The target is vitellogenin-6 (vit-6), a yolk protein precursor from Caenorhabditis elegans, and the sequence used may be a single domain of it. The site spans several strands and neighbouring loops, mixing acidic and basic side chains with valines and tyrosines.

Target sequence: ANCVVKSTKINTFDQVAYRNQFTPCYSVLAKDCGSEKSEPRFVVLMKKINEKKEWKNVKVVYGENEIEMYKTEEGLICRVNGEEIEYQPESEIEKKQYNIIWLNKNTLKFDSDDVTVQFDGVNARIHLSALYRNQQCGLCGHYDNEKETEFYDAENQENTIPKFAKSYLYKDSKCN

Starting binder, a 123-residue nanobody: AVQLQASGGGFVQPGGSLRLSCAASGFTFDDYAMGWFRQAPGKEREFVSAIRSSGGYKYYAKSVKGRFTISRDNSKNTVYLQMNSLRAEDTATYYCAADHYWPMREYEIYQYWGQGTQVTVSS

Modelled complex:
Amino acid sequence: ANCVVKSTKINTFDQVAYRNQFTPCYSVLAKDCGSEKSEPRFVVLMKKINEKKEWKNVKVVYGENEIEMYKTEEGLICRVNGEEIEYQPESEIEKKQYNIIWLNKNTLKFDSDDVTVQFDGVNARIHLSALYRNQQCGLCGHYDNEKETEFYDAENQENTIPKFAKSYLYKDSKCN
Amino acid sequence: AVQLQASGGGFVQPGGSLRLSCAASGFTFDDYAMGWFRQAPGKEREFVSAIRSSGGYKYYAKSVKGRFTISRDNSKNTVYLQMNSLRAEDTATYYCAADHYWPMREYEIYQYWGQGTQVTVSS
């Protein structure tokens, strides 16, 4: 299943499209909701970092690893556990549990057995294993039939959609 | 009221060890991720280590990985930082912090902060 995240539009894992605006606060795009609250295997987050250029920051929390990808004037930057990694056009950085792949200077891919995230500094594509059916939550939906119906009910009431989106906003001291 | 009280700092020679503790009250400790940050004079607060609420996943800055070990005891509402093989560059005020979600490296994410405990590593 794939979720496509653009600056103002999200097409969920269940192929439901809706409008969304990103802020300087992180929003949860997709999260392992089948584990205990404190033990998700992955969390994919996105925030806006430049109003004029629609630039975003994507963070992937995967096990004990934190991968950050973001656009700058010098290009797309990737940090693994706080350390910047260099562009490597024809190779991948292989770790025990995941790979990081530069598809080109402007597109990165985080690849694992659970979740894959492709990001170009503005837009993201998220793929989930079928094992996460009914076990994921976030702005990319819930990957089930019943939650499509609930999601459609939210679209019939505009303030329901904002409440849905606000529930996945990650509050911090900078973006209250 | 929420309180985080860090302790266990002190003076130590290079290569020595210290164990920091942070006792928490005023919130449901079992629901919170805990982190340690440090700040040297003239520098920004930097991430040291963090641990999920269950103790399942642990996170370390590159500069301390292999030397520092974070742990928690939820029955005592306390998080610990065991610091081994200490170096002069580890000199800083160490702060514990708590966040209701999962740990992240940005200090701005964390909701609650302790007062800090001084660690000085010098000959």
């Amino acid at each position: 299943a794939n979720c496509v995240v653009k600056s103002t539009k999200i097409n969920t894992f269940d192929q439901v499209a809706y409008r969304n605006q990103f802020t300087p606060c992180y929003s949860v795009l997709a999260k392992d909701c089948g584990s205990e609250k404190s033990e998700p295997r992955f969390v994919v987050l996105m925030k806006k970092i430049n109003e004029k250029k629609e630039w975003k920051n994507v963070k992937v929390v995967y096990g004990e690893n934190e991968i950050e990808m973001y656009k700058t004037e010098e290009g797309l930057i990737c940090r693994v556990n706080g350390e910047e990694i260099e562009y490597q056009p024809e190779s991948e950085i292989e770790k025990k549990q995941y790979n990081i792949i530069w598809l080109n200077k402007n597109t990165l891919k985080f690849d694992s057995d659970d979740v894959t995230v492709q990001f170009d500094g503005v837009n993201a594509r998220i793929h989930l294993s079928a094992l996460y059916r009914n076990q994921q939550c976030g702005l990319c939906g819930h990957y089930d039939n019943e939650k499509e119906t609930e999601f459609y009910d939210a679209e019939n009431q505009e303030n329901t959609i904002p409440k849905f989106a606000k529930s996945y906003l990650y509050k911090d001291s900078k973006c209250n | 009221a929420v309180q985080l009280q860090a302790s266990g700092g002190g003076f130590v020679q290079p290569g020595g060890s210290l164990r920091l503790s942070c006792a928490a009250s005023g919130f449901t400790f079992d629901d919170y991720a805990m982190g340690w940050f440090r700040q040297a004079p003239g520098k920004e607060r930097e991430f040291v280590s963090a641990i999920r609420s269950s103790g399942g996943y642990k996170y370390y800055a590159k500069s301390v990985k292999g030397r520092f070990t974070i742990s928690r005891d939820n029955s005592k509402n306390t998080v610990y930082l065991q610091m081994n093989s200490l170096r002069a560059e580890d000199t800083a005020t160490y702060y514990c912090a708590a966040d209701h979600y999962w740990p992240m490296r940005e200090y701005e994410i964390y909701q609650y902060w302790g007062q800090g405990t001084q660690v000085t590593v010098s000959s």

Residues are numbered sequentially along each chain, not by an antibody scheme. All structures and binding effects here are computed, not measured. Each step mutates the baseline, meaning the best binder so far.

Problem: In CDR2, Tyr57 rests against target Gly63 and Glu64, while Tyr59 touches Glu64 and hydrogen-bonds to the Gly63 backbone. What happens with threonine in place of Tyr57 and asparagine in place of Tyr59?

Solution: Predicted binding is greatly reduced, and the starting design remains the baseline. No reliable binding pose emerges. The smaller side chains probably cannot cover this target turn as the rings do, though either mutation could be responsible.

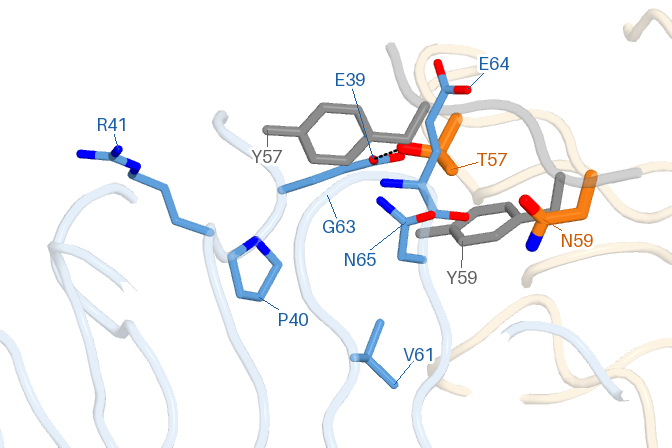
Threonine in place of Tyr57 and asparagine in place of Tyr59, with old side chains gray, new ones orange, and target residues, including Gly63 and Glu64, blue. These views use one predicted model apiece and draw its polar contacts as dashes; only those that persist from model to model count as bonds in the text.

Problem: Neither Ala33 in CDR1 nor Asp99 in CDR3 steadily touches the target. What follows from threonine in place of Ala33 and serine in place of Asp99?

Solution: The design ranks far higher and becomes the baseline. Neither new residue makes steady contact, but binder Tyr101 gains a hydrogen bond to the backbone of target Lys171, and binder Tyr57 reaches target Glu39. The effect seems indirect, perhaps because removing a charge lets CDR3 settle differently.

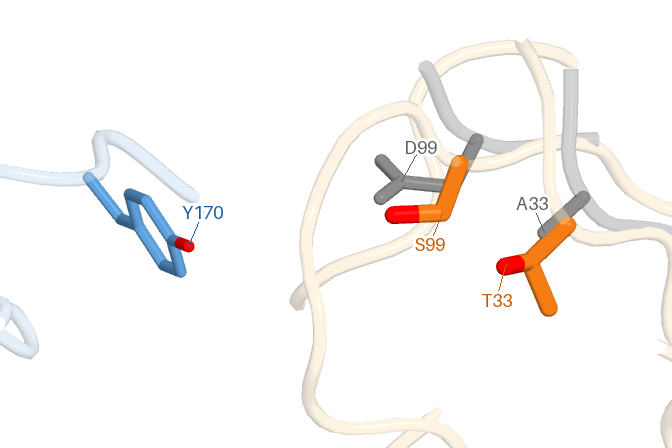
Serine in place of Asp99 and threonine in place of Ala33, with target Tyr170.

Problem: Gly56 grazes target Glu64, Met104 lies against target Val61 and Glu66, and Tyr107 has no steady partner. How do serine in place of Gly56, leucine in place of Met104 and tryptophan in place of Tyr107 fare?

Solution: They are predicted to weaken binding slightly, so the baseline stays. Ser56 hydrogen-bonds to target Glu39, and Trp107 brushes target Ser173. Leu104 keeps a backbone hydrogen bond to target Glu66 but loses the packing, suggesting that branched leucine fits less well than flexible methionine.

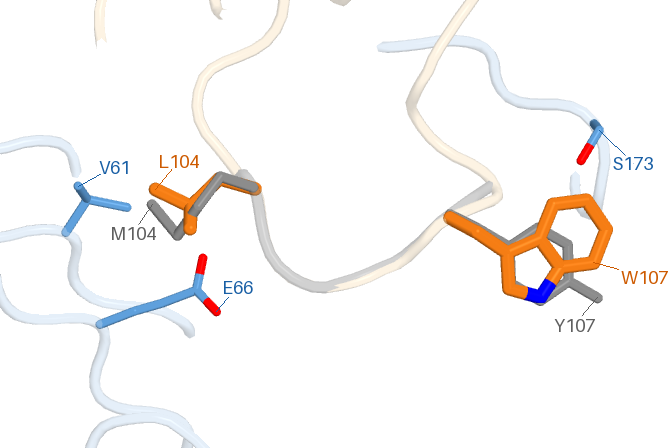
Leucine in place of Met104 and tryptophan in place of Tyr107, with target Val61, Glu66 and Ser173.

Problem: Thr33 has no steady contact. Glu108 touches target Asp172 and Lys174 and pairs backbones with Ser173. What do alanine in place of Thr33 and tyrosine in place of Glu108 do?

Solution: Predicted binding is improved, and both mutations carry forward. Tyr108 lies against target Tyr26, Lys174 and Cys175 and hydrogen-bonds to Lys47. Its broad ring may help, but so may the restored alanine. Threonine looks dispensable, pointing to Ser99 as the likelier source of the earlier gain.

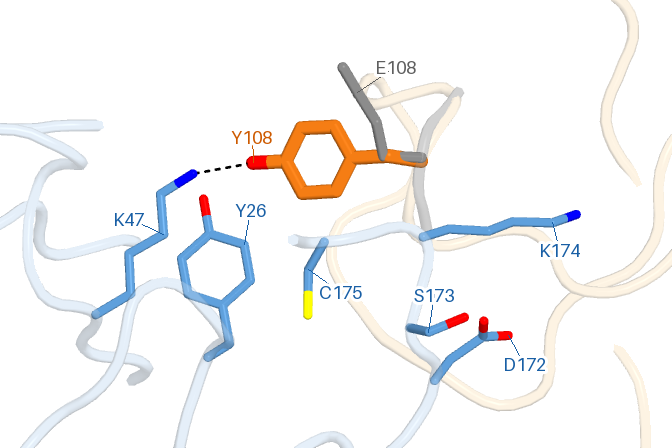
Tyrosine in place of Glu108, with target Tyr26, Lys47, Lys174 and Cys175.

Problem: Tyr59 engages target Gly63, Glu64 and Glu66, Ile109 meets target Tyr170, and Gln111 skims target Asp172. What comes of serine in place of Tyr59, phenylalanine in place of Ile109 and serine in place of Gln111?

Solution: The design ranks far lower and is discarded. The pose shifts: Ser59 hardly reaches target Glu64, Phe109 sits against target Tyr26 and Asp172, and Ser111 has no steady partner. Both steps that replace Tyr59 fare very poorly, suggesting that its ring and far-reaching hydroxyl matter, although neither isolates it.

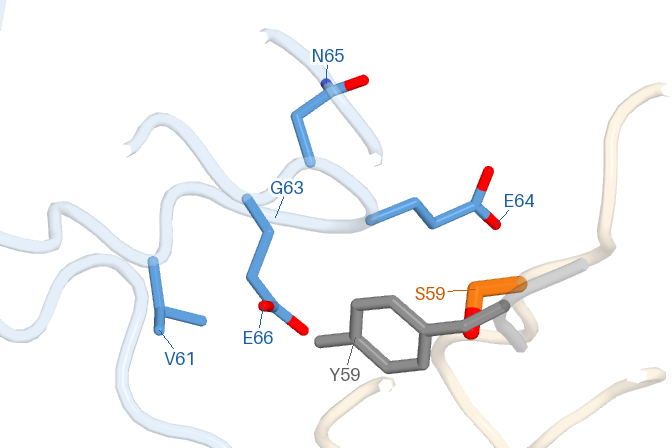
Serine in place of Tyr59, with target Gly63, Glu64 and Glu66.

Problem: Gly56 grazes target Glu64, to which the Lys58 backbone hydrogen-bonds. Tyr108 contacts target Tyr26, Lys47, Lys174 and Cys175. What happens with serine in place of Gly56, arginine in place of Lys58 and glutamate in place of Tyr108?

Solution: Predicted binding is essentially unchanged, and the baseline stays. Ser56 makes only glancing contact, and Arg58 keeps the backbone bond. Glu108 forms a salt bridge with target Lys47 and pairs backbones with Lys174, plausibly offsetting the lost ring.

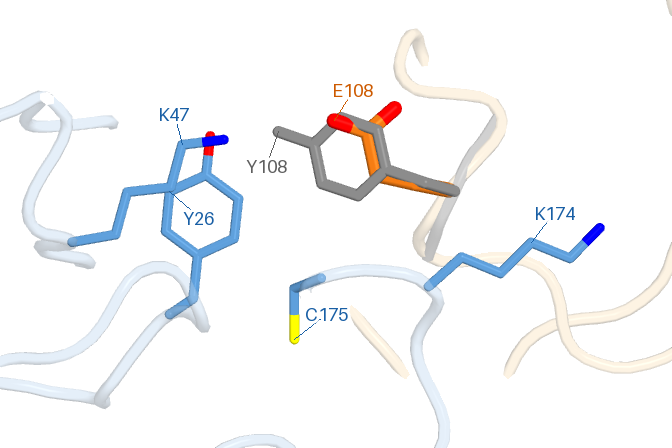
Glutamate in place of Tyr108, with target Tyr26, Lys47 and Lys174.

Problem: Gly56 and Tyr107 make little or no contact, while Tyr108 reaches target Tyr26, Lys47, Lys174 and Cys175. How do serine in place of Gly56, tryptophan in place of Tyr107 and aspartate in place of Tyr108 fare?

Solution: The design ranks about level and is not kept. Ser56 hydrogen-bonds to target Glu39, and Trp107 leans on target Lys174. The short Asp108 makes no bridge to target Lys47 but pairs backbones with Lys174, which may suffice.

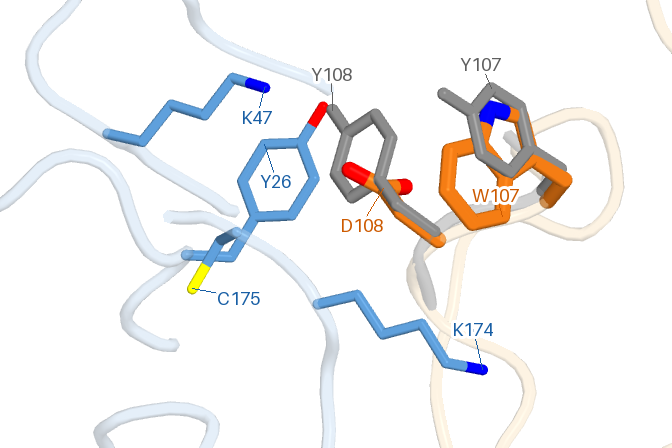
Aspartate in place of Tyr108 and tryptophan in place of Tyr107, with target Lys47 and Lys174.

Problem: Gly56 and Lys58 border target Glu64, and Tyr108 still spans the patch around target Lys47. What follows from lysine in place of Gly56, threonine in place of Lys58 and glutamate in place of Tyr108?

Solution: Predicted binding is about the same, leaving the baseline alone. Thr58 adds a hydrogen bond to target Glu64, and Glu108 pairs backbones with target Lys174. Lys56 only brushes target Glu39 and Glu64, so its complementary charge probably contributes little.

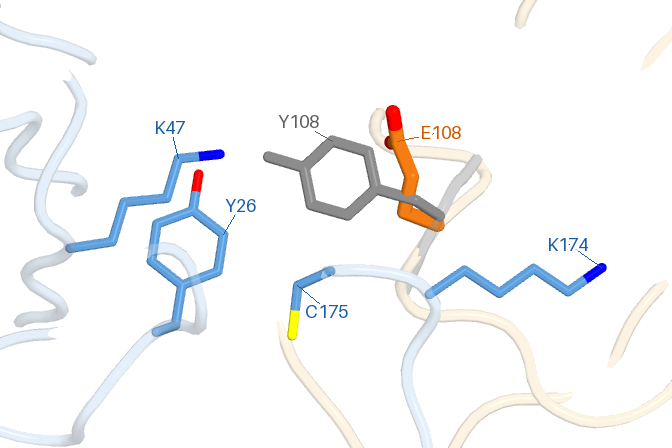
Glutamate in place of Tyr108, with target Lys47, Lys174 and Cys175.

Problem: Tyr57 covers target Glu39, Gly63 and Glu64, and Tyr108 covers target Tyr26, Lys174 and Cys175. What do tryptophan in place of Tyr57 and glutamate in place of Tyr108 do?

Solution: The ranking hardly moves, and neither mutation is kept. Trp57 preserves the packing and hydrogen-bonds to target Glu39, while Glu108 makes only light contact. Another large aromatic ring apparently serves at position 57.

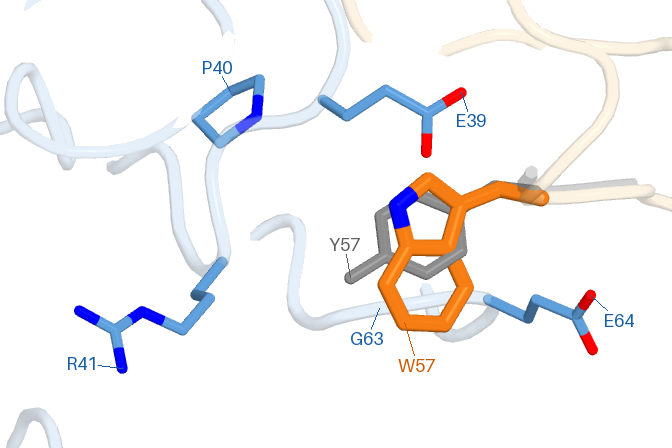
Tryptophan in place of Tyr57, with target Glu39, Gly63 and Glu64.

Problem: Gly56 skims target Glu64, framework Lys65 has no steady contact, and Tyr108 hydrogen-bonds to target Lys47 alongside its ring contacts. What comes of serine in place of Gly56, glutamine in place of Lys65 and glutamate in place of Tyr108?

Solution: Together they are predicted to boost binding slightly, giving a new baseline. Glu108 bridges to target Lys47 and pairs backbones with Lys174, Ser56 grazes target Glu39 and Glu64, and Gln65 has no steady partner. The similar design with Arg58 and Lys65 ranks level, and the contacts do not explain the difference.

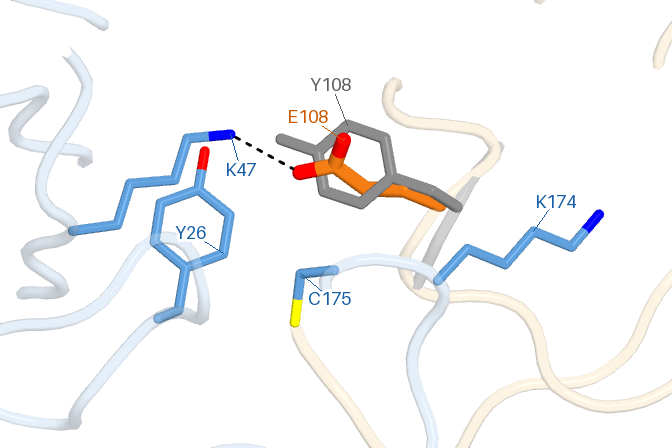
Glutamate in place of Tyr108, with target Tyr26, Lys47 and Lys174.

Problem: Ser53 hydrogen-bonds to target Glu39, Tyr57 covers target Glu39, Gly63 and Glu64, and Ile109 touches target Tyr26 and Tyr170. How do histidine in place of Ser53, isoleucine in place of Tyr57 and methionine in place of Ile109 fare?

Solution: They are predicted to diminish binding and are dropped. His53 still bonds to target Glu39, but Ile57 no longer reaches it, and Met109 leaves both target tyrosines for Asp172. Lost packing is a plausible cause, though no single mutation can be blamed.

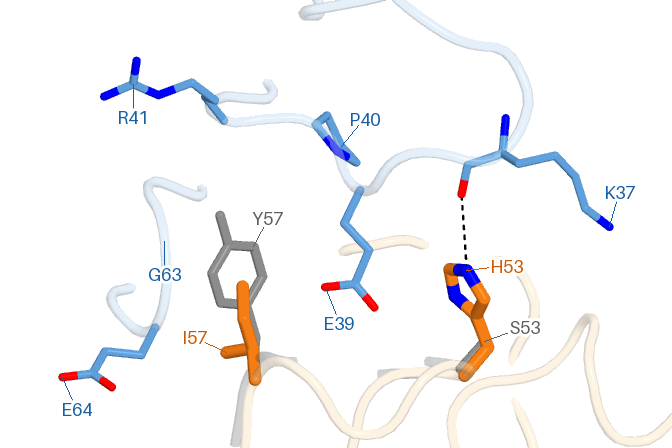
Isoleucine in place of Tyr57 and histidine in place of Ser53, with target Lys37, Glu39, Gly63 and Glu64.

Problem: His100 in CDR3 lightly touches target Asp172. What happens with arginine in place of His100?

Solution: Predicted binding is effectively unchanged, so histidine stays. Despite the nearby acid, Arg100 finds no steady partner, suggesting that this side chain contributes little to the interface.

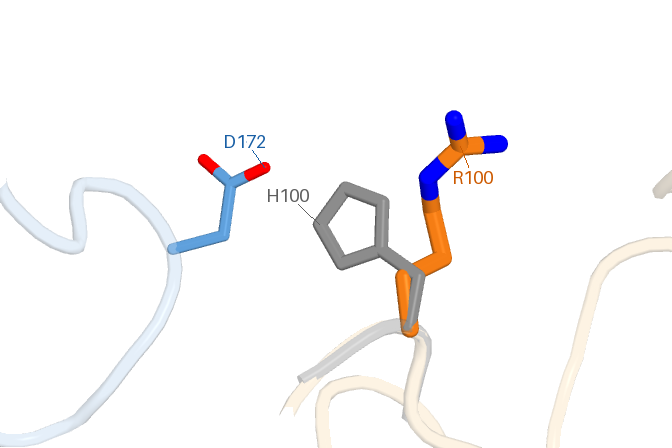
Arginine in place of His100, with target Asp172.

Problem: His100 skims target Asp172, and Tyr107 now rests on target Lys174. What follows from lysine in place of His100 and phenylalanine in place of Tyr107?

Solution: The design ranks alongside the baseline, which stays. Lys100 makes no steady contact, and Phe107 only brushes target Lys174. The tyrosine hydroxyl seems dispensable.

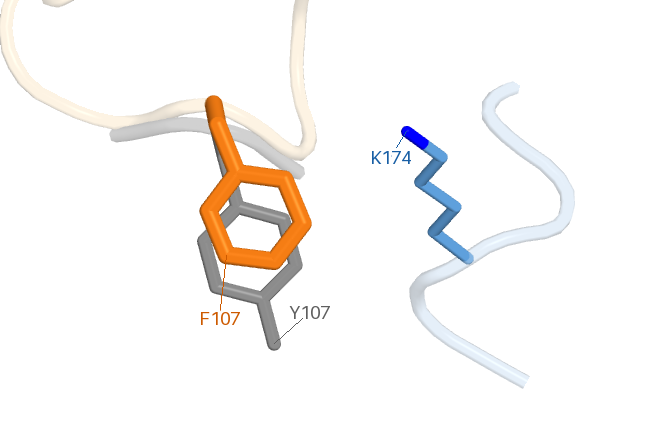
Phenylalanine in place of Tyr107, with target Lys174.

Problem: Ser56 grazes target Glu39 and Glu64, the Lys58 backbone bonds to target Glu64, and His100 skims target Asp172. What do lysine in place of Ser56, threonine in place of Lys58 and lysine in place of His100 do?

Solution: Predicted binding is roughly unchanged, and none is kept. Lys56 lies against target Glu39, Thr58 adds a hydrogen bond to target Glu64, and Lys100 has no steady partner. Binder Arg52 loses its salt bridge to target Glu39, so gains and losses may cancel.

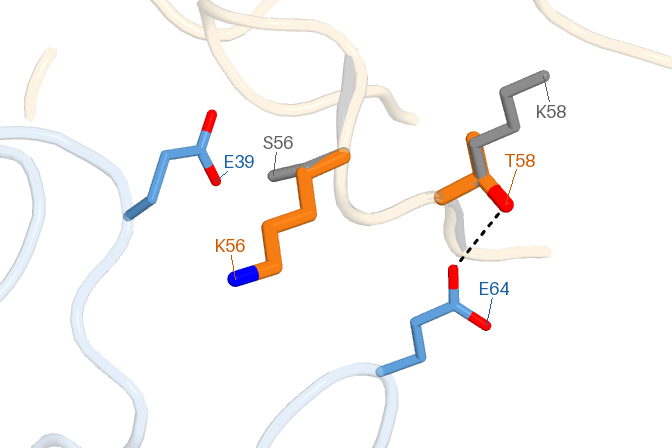
Lysine in place of Ser56 and threonine in place of Lys58, with target Glu39 and Glu64.

The best design comes from the tenth step and ranks far higher than the start, with a confidently predicted interface. It carries serine in place of Gly56, glutamine in place of Lys65 and serine in place of Asp99.

Final sequence: AVQLQASGGGFVQPGGSLRLSCAASGFTFDDYAMGWFRQAPGKEREFVSAIRSSGSYKYYAKSVQGRFTISRDNSKNTVYLQMNSLRAEDTATYYCAASHYWPMREYEIYQYWGQGTQVTVSS

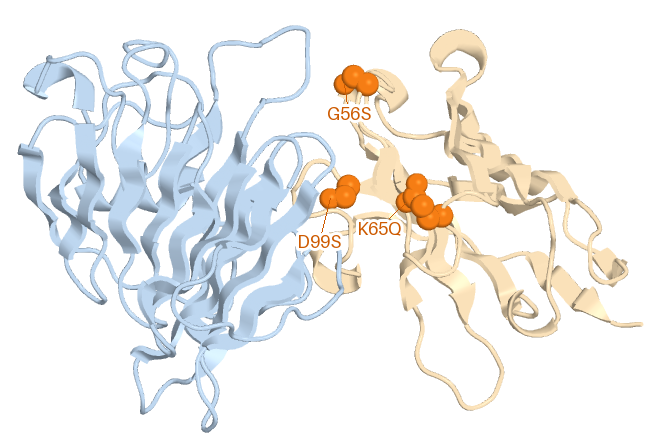
The final complex, with the target pale blue, the binder pale orange, and side chains that differ from the start as orange spheres.

In CDR2, the predictions favor tyrosine at 59 and a large aromatic at 57 over target Gly63 and Glu64, with binder Arg52 and Ser53 offering charge and hydrogen bonds to target Glu39. In CDR3, they favor serine over aspartate at 99, probably methionine at 104, and isoleucine at 109 against target Tyr26 and Tyr170. Position 108 accepts tyrosine or an acid. The modelled interface also rests on binder residues never varied: Tyr101 on target Tyr170, Trp102 on target Val43 and Val61, and Arg105 and Glu106 in salt bridges with target Glu66 and Lys59, respectively.

Extra positive charge at binder positions 56 or 100 brings no predicted gain. The predictions argue against removing the rings at 57 and 59 or replacing Ile109, although these changes appear only in combination with others.